The target was pleckstrin homology domain-containing family A member 1-like, from Hydra vulgaris.

Target sequence: MVFRKPIAKENILEGWCWKQGGVVKNWKRRYFRLSNGELSYYDTEHVKDPIRTIMMKHVKSVNILQKYCQRPILLELKTDKRNFFIQPEDEKDLTKWKNAIEKCLSQSSRFYHRSGSL

Starting minibinder sequence: MKKKTKHQLNNAGEDMAYLIITGNYKNLKELVEEFLKMSEEEKKLALKYAVFFLYVNEHGKLTSDKEQEKFVEKVTDNEVKEVLKEVMEIVKNV

Predicted complex (target, then binder):
């Protein structure tokens, strides 16, 4: 019996968010997609190639911050290398994003595949 | 052998600058090892982005993506060599 792992490219969650730059602390509007243990962001929802993909297996935690850099309520993603600060455009979606990301953190090894390096 | 995209090289440069600025030298060493595996052209462009991000951090400027690209095109080979040399010295004893 051959055990076949389904490769389903389903977006668990997607939408417009503000993201703080890493070095230059400006806020940039990006389209985010969470799928298959990967959080990717794009210039628009129509662009095929992501600007960056954050592998959920590398995320240590996701936290709600009540205020950060004069911006109300947003998400902090802590990783080994840097932290990401992401604010959904629709505030009502904040908990939805946090819960979806946390679910990926508890399941990260189940659906990831080796990509990105080299 | 897969070529990295412009976005990937931009991200690598930003990550390098971030790790330098925050003093995260253990992760900087790991990133330097990734840089050394790149082609010379990829490494050069990624380092030009790193120079940009170090510059804007030092001067406190907010810049557009267009201004970023204009700056990166003007970064000289000597500036790239100096950043790489400094980074290699930093990680030498990590």
């Amino acid at each position: 019996m051959v055990f076949r792992k389904p490769i389903a490219k389903e977006n668990i969650l997607e939408g417009w968010c503000w993201k703080q730059g890493g070095v230059v602390k400006n806020w940039k509007r990006r389209y985010f997609r969470l799928s298959n243990g990967e959080l990717s962001y794009y210039d628009t929802e129509h662009v095929k190639d992501p600007i960056r993909t954050i592998m959920m297996k590398h995320v240590k935690s996701v936290n709600i911050l009540q205020k950060y850099c004069q911006r109300p309520i947003l998400l902090e993603l802590k990783t080994d290398k840097r932290n990401f600060f992401i604010q959904p455009e629709d505030e009502k979606d904040l908990t939805k994003w946090k819960n979806a990301i946390e679910k990926c953190l508890s399941q990260s090894s189940r659906f990831y595949h080796r990509s990105g390096s080299l | 052998m897969k070529k990295k995209t412009k976005h990937q090289l931009n991200n690598a440069g930003e990550d390098m600058a971030y790790l330098i600025i925050t003093g995260n030298y253990k992760n900087l060493k790991e990133l330097v090892e990734e840089f050394l595996k790149m082609s010379e052209e990829e490494k050069k462009l990624a380092l030009k982005y790193a120079v940009f991000f170090l510059y804007v951090n030092e001067h406190g400027k907010l810049t557009s993506d267009k201004e970023q690209e204009k700056f990166v095109e003007k970064v000289t080979d000597n500036e790239v060599k100096e950043v790489l040399k400094e980074v290699m010295e930093i990680v030498k004893n990590v």

All structures and binding outcomes described here were computed predictions; none was measured experimentally.

## Variant 1: L19F

Relative to the starting design, L19F greatly improved predicted binding. On binder helix 1, L19 had only grazed target K81, whereas phenylalanine rested against it. The broader ring probably covered more of the hydrocarbon portion of the lysine side chain. This variant became the incumbent.

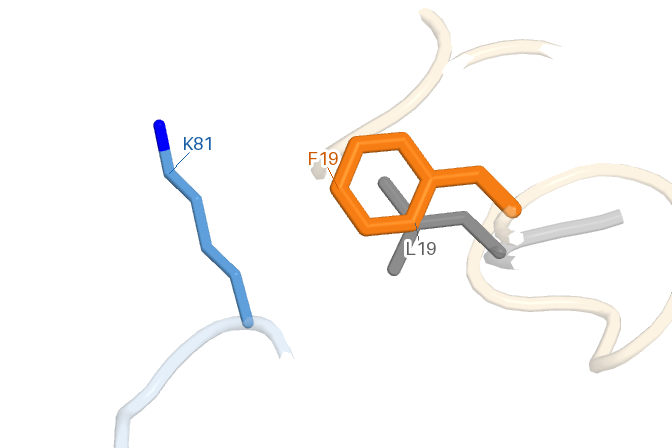
L19F beside target K81, with the old side chain in gray, the new one in orange and the target residue in blue. Each close-up shows one of several predicted models, with close polar atoms joined by dashes; some don't hold up in repeat predictions, and the text doesn't count them.

## Variant 2: D65H

The D65H variant, set against the incumbent, was predicted to be a far weaker binder. D65, on binder helix 4, had lain near the similarly charged target D43; histidine made no persistent contact. Elsewhere, binder Y18 and I21 lost their packing against target V23. Removing an apparent repulsion thus brought no benefit, and the local contacts did not explain why. D65 was retained.

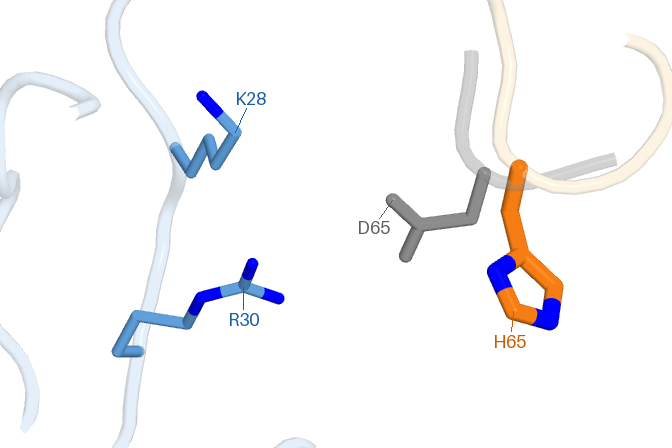
D65H with target K28 and R30.

## Variant 3: D15W

D15W sharply weakened modelled binding and was discarded. On binder helix 1, D15 had formed a salt bridge with target R52, while the variant could not be placed reliably. Loss of the charge pair was a plausible cause, although the bulk of tryptophan may have contributed.

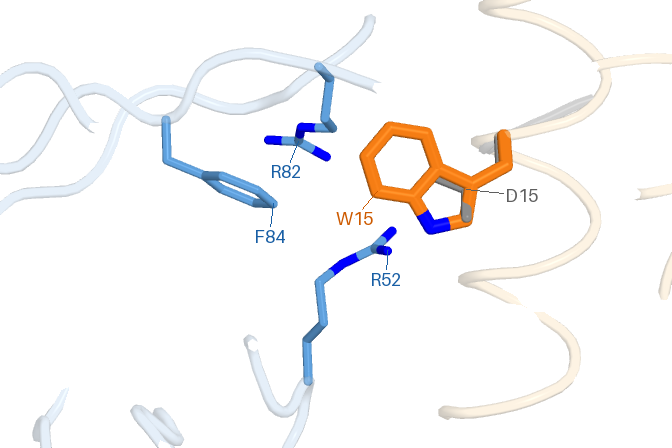
D15W overlaid on the incumbent's pose, with target R52, R82 and F84.

## Variant 4: E14K/A17L

The computed outcome of E14K/A17L was a large loss of binding. Both positions lay on binder helix 1. E14 had formed salt bridges with target R52 and R82, hydrogen-bonded to the backbone of target G22 and V23, and rested against V23, which binder A17 only brushed. The variant's pose was uncertain. Lysine would be expected to repel the arginines, but this comparison could not separate the mutations. Neither was kept.

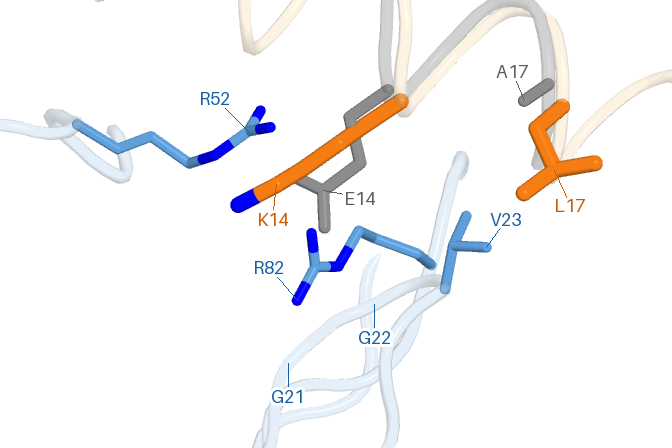
E14K/A17L overlaid on the incumbent's pose, with target G22, V23, R52 and R82.

## Variant 5: V56G

With V56G on the binder, predicted binding stayed about level with the incumbent. Glycine gave up the contact that V56, on helix 3, had made with target V24. Binder I21 also lost contact with target V23, while binder T5 came to rest against target D49. Either these changes offset one another or the valine contributed little. The incumbent stood.

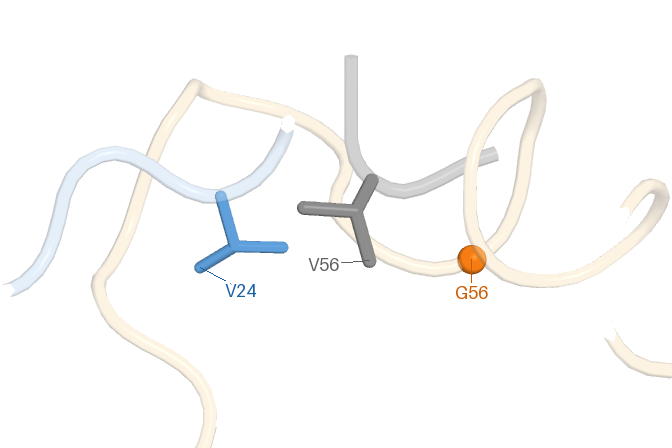
V56G with target V24.

## Variant 6: E14D/Y18F

For E14D/Y18F, modelled binding deteriorated severely relative to the incumbent. Binder E14 had linked the target's G22–V23 backbone with its R52 and R82, and Y18, a turn along helix 1, had lain against target V23 and R82. No dependable pose emerged. Although both mutations were conservative, the shorter reach of aspartate, the missing tyrosine hydroxyl or both may have mattered. The pair was dropped.

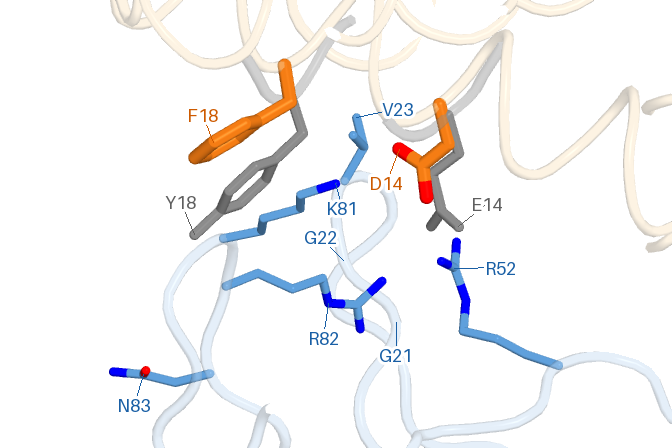
E14D/Y18F overlaid on the incumbent's pose, with target G22, V23, R52 and R82.

## Variant 7: D15S/L62M

Set against the incumbent, D15S/L62M was a much weaker binder in the prediction and was not retained. Binder D15 had paired with target R52, whereas binder loop residue L62 had no lasting contact. The variant could not be positioned with confidence. Together with D15W, this suggested a need for the acidic group, though an effect of methionine could not be excluded.

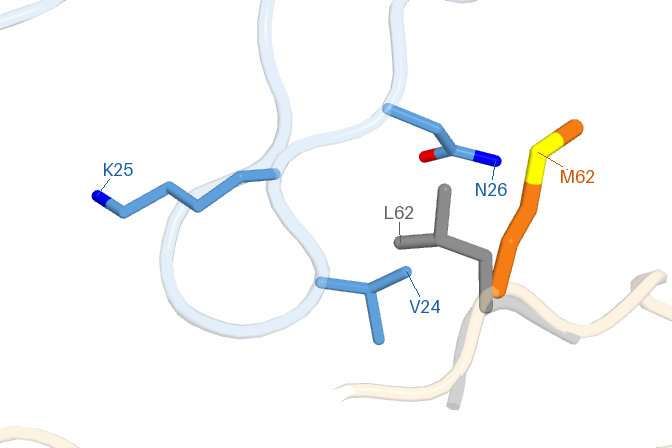
L62M overlaid on the incumbent's pose, with target V24, K25 and N26.

## Variant 8: E14K

E14K alone greatly weakened predicted binding and was rejected. The salt bridges and backbone hydrogen bonds of binder E14 gave way to an uncertain pose, showing that the charge reversal sufficed without A17L. Lysine cannot accept hydrogen bonds as a carboxylate does, and it presumably placed a positive charge against target R52 and R82.

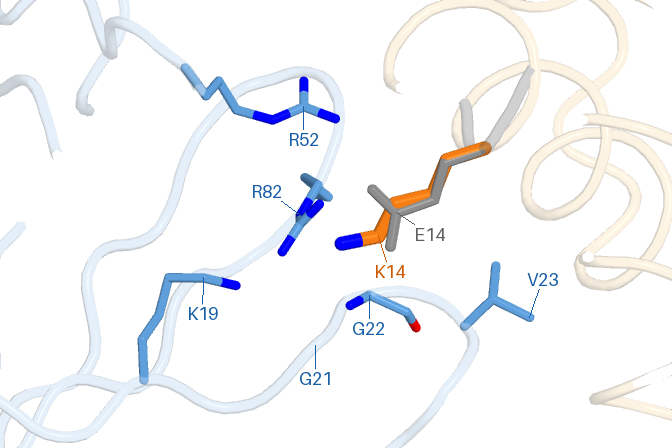
E14K overlaid on the incumbent's pose, with target K19, G22, V23, R52 and R82.

## Variant 9: Y18M

The outcome of Y18M was a steep loss in expected binding. Binder Y18 had contacted target V23 and R82; with methionine, no trustworthy arrangement was obtained. A flat aromatic ring can lie against both valine and arginine, and a narrow, flexible side chain probably replaced that surface poorly. Tyrosine remained.

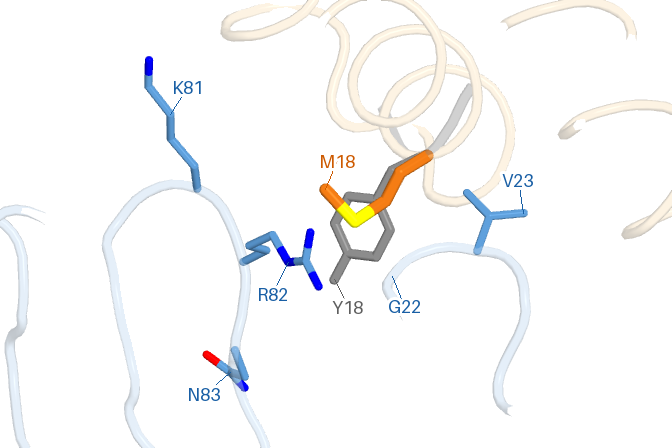
Y18M with target G22, V23, K81 and R82.

## Variant 10: K61L/T63P

With K61L/T63P on the binder, computed binding rose above that of the incumbent. In this binder loop, neither lysine nor leucine at position 61 engaged the target consistently. T63 had skimmed target V24 and N26, whereas proline settled against V24. Binder V56 lost its packing with that valine, and binder D65 no longer sat close to target D43. Proline may have stiffened the loop while supplying a nonpolar surface, but neither mutation was tested alone. Both were carried forward.

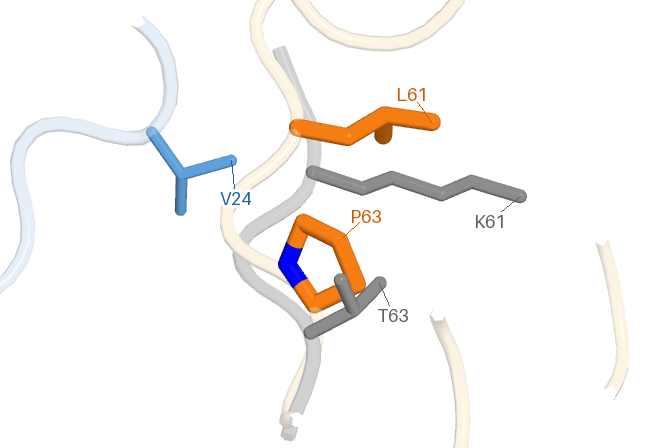
K61L/T63P with target V24.

## Variant 11: E14Y/N27K

For E14Y/N27K, predicted binding deteriorated greatly relative to the new incumbent. Binder E14 had held target R52, R82 and the G22–V23 backbone, while N27, on binder helix 2, had only marginal contact with target D80 and K81. The variant's placement was unresolved. Losing the glutamate was a likely cause, given the earlier results, although a lysine near target K81 might also have been unfavorable. Neither mutation was adopted.

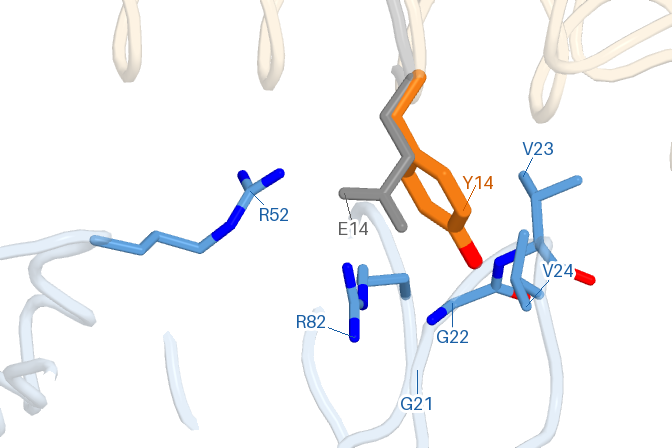
E14Y overlaid on the incumbent's pose, with target G22, V23, R52 and R82.

## Variant 12: L31E/V56A

The L31E/V56A variant was modelled as a stronger binder than the incumbent and replaced it. Position 31, on binder helix 2, made no sustained target contact before or after. Binder V56 had lightly touched target V23 and V24, and alanine grazed only V24. The gains appeared elsewhere: binder E30 formed a salt bridge with target K81, and the backbone of binder P63 hydrogen-bonded to target N26, although binder D65 again approached target D43. Added negative charge may have suited this basic face of the target, but the contributions of the mutations were not isolated.

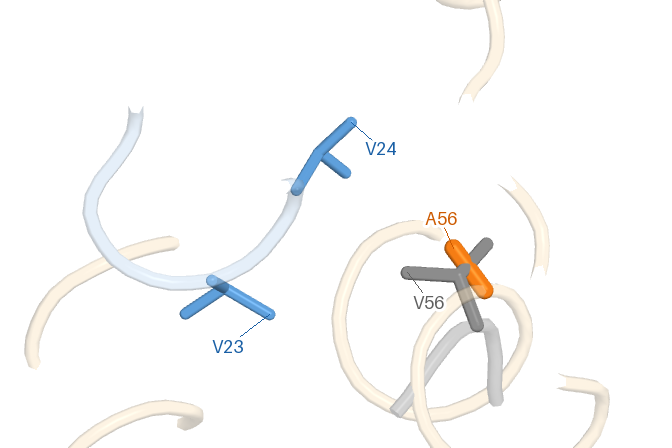
V56A with target V23 and V24.

## Variant 13: E31R

E31R severely weakened computed binding, so E31 was kept. The binder's glutamate had no stable target partner and the variant lacked a reliable pose, leaving direct contacts unable to explain the result. Longer-range repulsion between arginine and the basic target surface was one possibility.

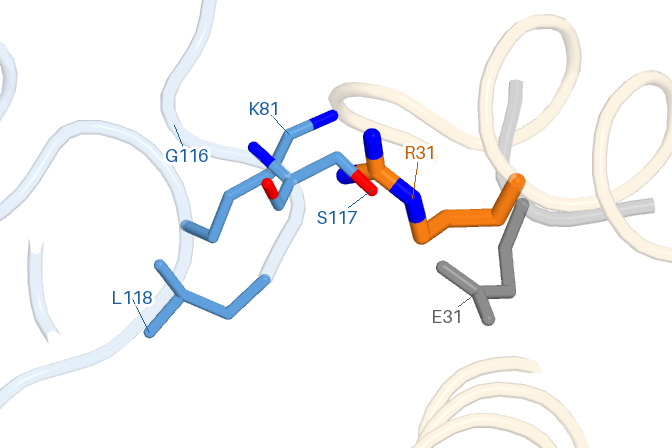
E31R overlaid on the incumbent's pose, with target K81, G116, S117 and L118.

## Variant 14: H7R

The predicted outcome of H7R was a loss of binding. H7, on binder helix 1, had nestled against target P50 and I51. Arginine kept the I51 contact and formed a salt bridge with target D43, but left P50 and approached the positively charged target R30. Binder Y18 also gained contact with target G22. Repulsion and lost packing apparently outweighed these gains, and H7 was retained.

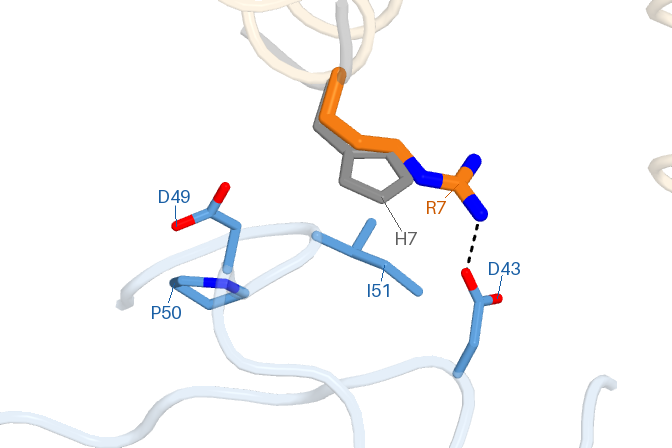
H7R with target D43, D49, P50 and I51.

## Variant 15: N11Y/P63W

With N11Y/P63W on the binder, modelled binding fell far below that of the incumbent. On helix 1, tyrosine preserved the packing of N11 against target R52 but lost its hydrogen bond to the backbone of target I51. In the binder loop, tryptophan kept the backbone hydrogen bond to target N26 but not the packing against target V24. Binder L62 also lost contact with target V24 and K25, and a new salt bridge between binder D65 and target K28 did not compensate. Either large ring may have fitted poorly, and both were set aside.

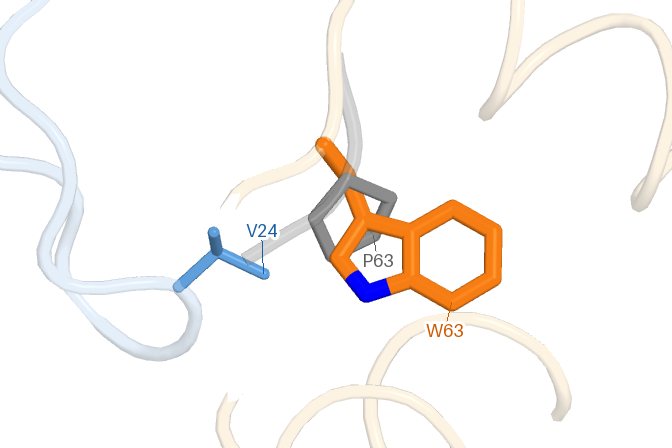
P63W with target V24.

## Variant 16: E31S/D65P

For E31S/D65P, expected binding deteriorated sharply, leaving the incumbent in place. Binder position 31 remained without a regular contact. Binder D65, though near target D43, had formed a salt bridge with target R30 in the incumbent; proline made no lasting contact. The pose shifted, and the binder lost the E14 salt bridge to target R82, the I21 packing against target V23 and the P63 hydrogen bond to target N26. Reduced negative charge or an altered helix 4 backbone could have been responsible.

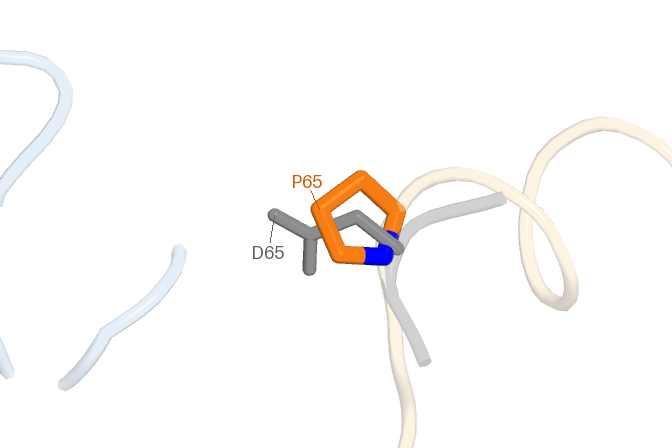
D65P, with the previous binder overlaid on the new pose.

## The best design and the preferences of the target

The best design was variant 12, which carried L19F/L31E/V56A/K61L/T63P relative to the start. It was predicted to bind far better than the starting design, with a confidently modelled interface.

Final sequence: MKKKTKHQLNNAGEDMAYFIITGNYKNLKEEVEEFLKMSEEEKKLALKYAVFFLYANEHGLLPSDKEQEKFVEKVTDNEVKEVLKEVMEIVKNV

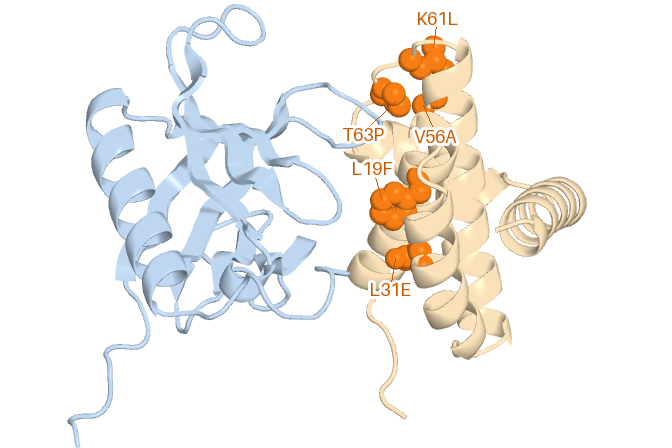
The final complex, with the target in pale blue, the binder in pale orange and side chains that differ from the start as orange spheres.

The predictions favored a binder whose helix 1 presented acidic side chains to the target's arginines: glutamate at position 14 for R52, R82 and the G22 backbone, and aspartate at 15 for R52. They also favored aromatic residues nearby, with Y18 against target V23 and R82, and F19 against target K81. Binder H7 covered target P50 and I51, while binder N11 hydrogen-bonded to the I51 backbone.

Around this core, binder I21, F52, F53, L62 and P63 supplied nonpolar surface for the target's V23–V24 loop, and a small residue sufficed at binder position 56. Binder E30 and D65 paired with target K81 and R30, respectively. The predictions argued against positive charge at binder positions 7, 14 and 31, and against replacing D15, Y18 or D65. On the less certain evidence of paired mutations, they also disfavored shortening E14 and placing bulky aromatic residues at binder positions 11 and 63.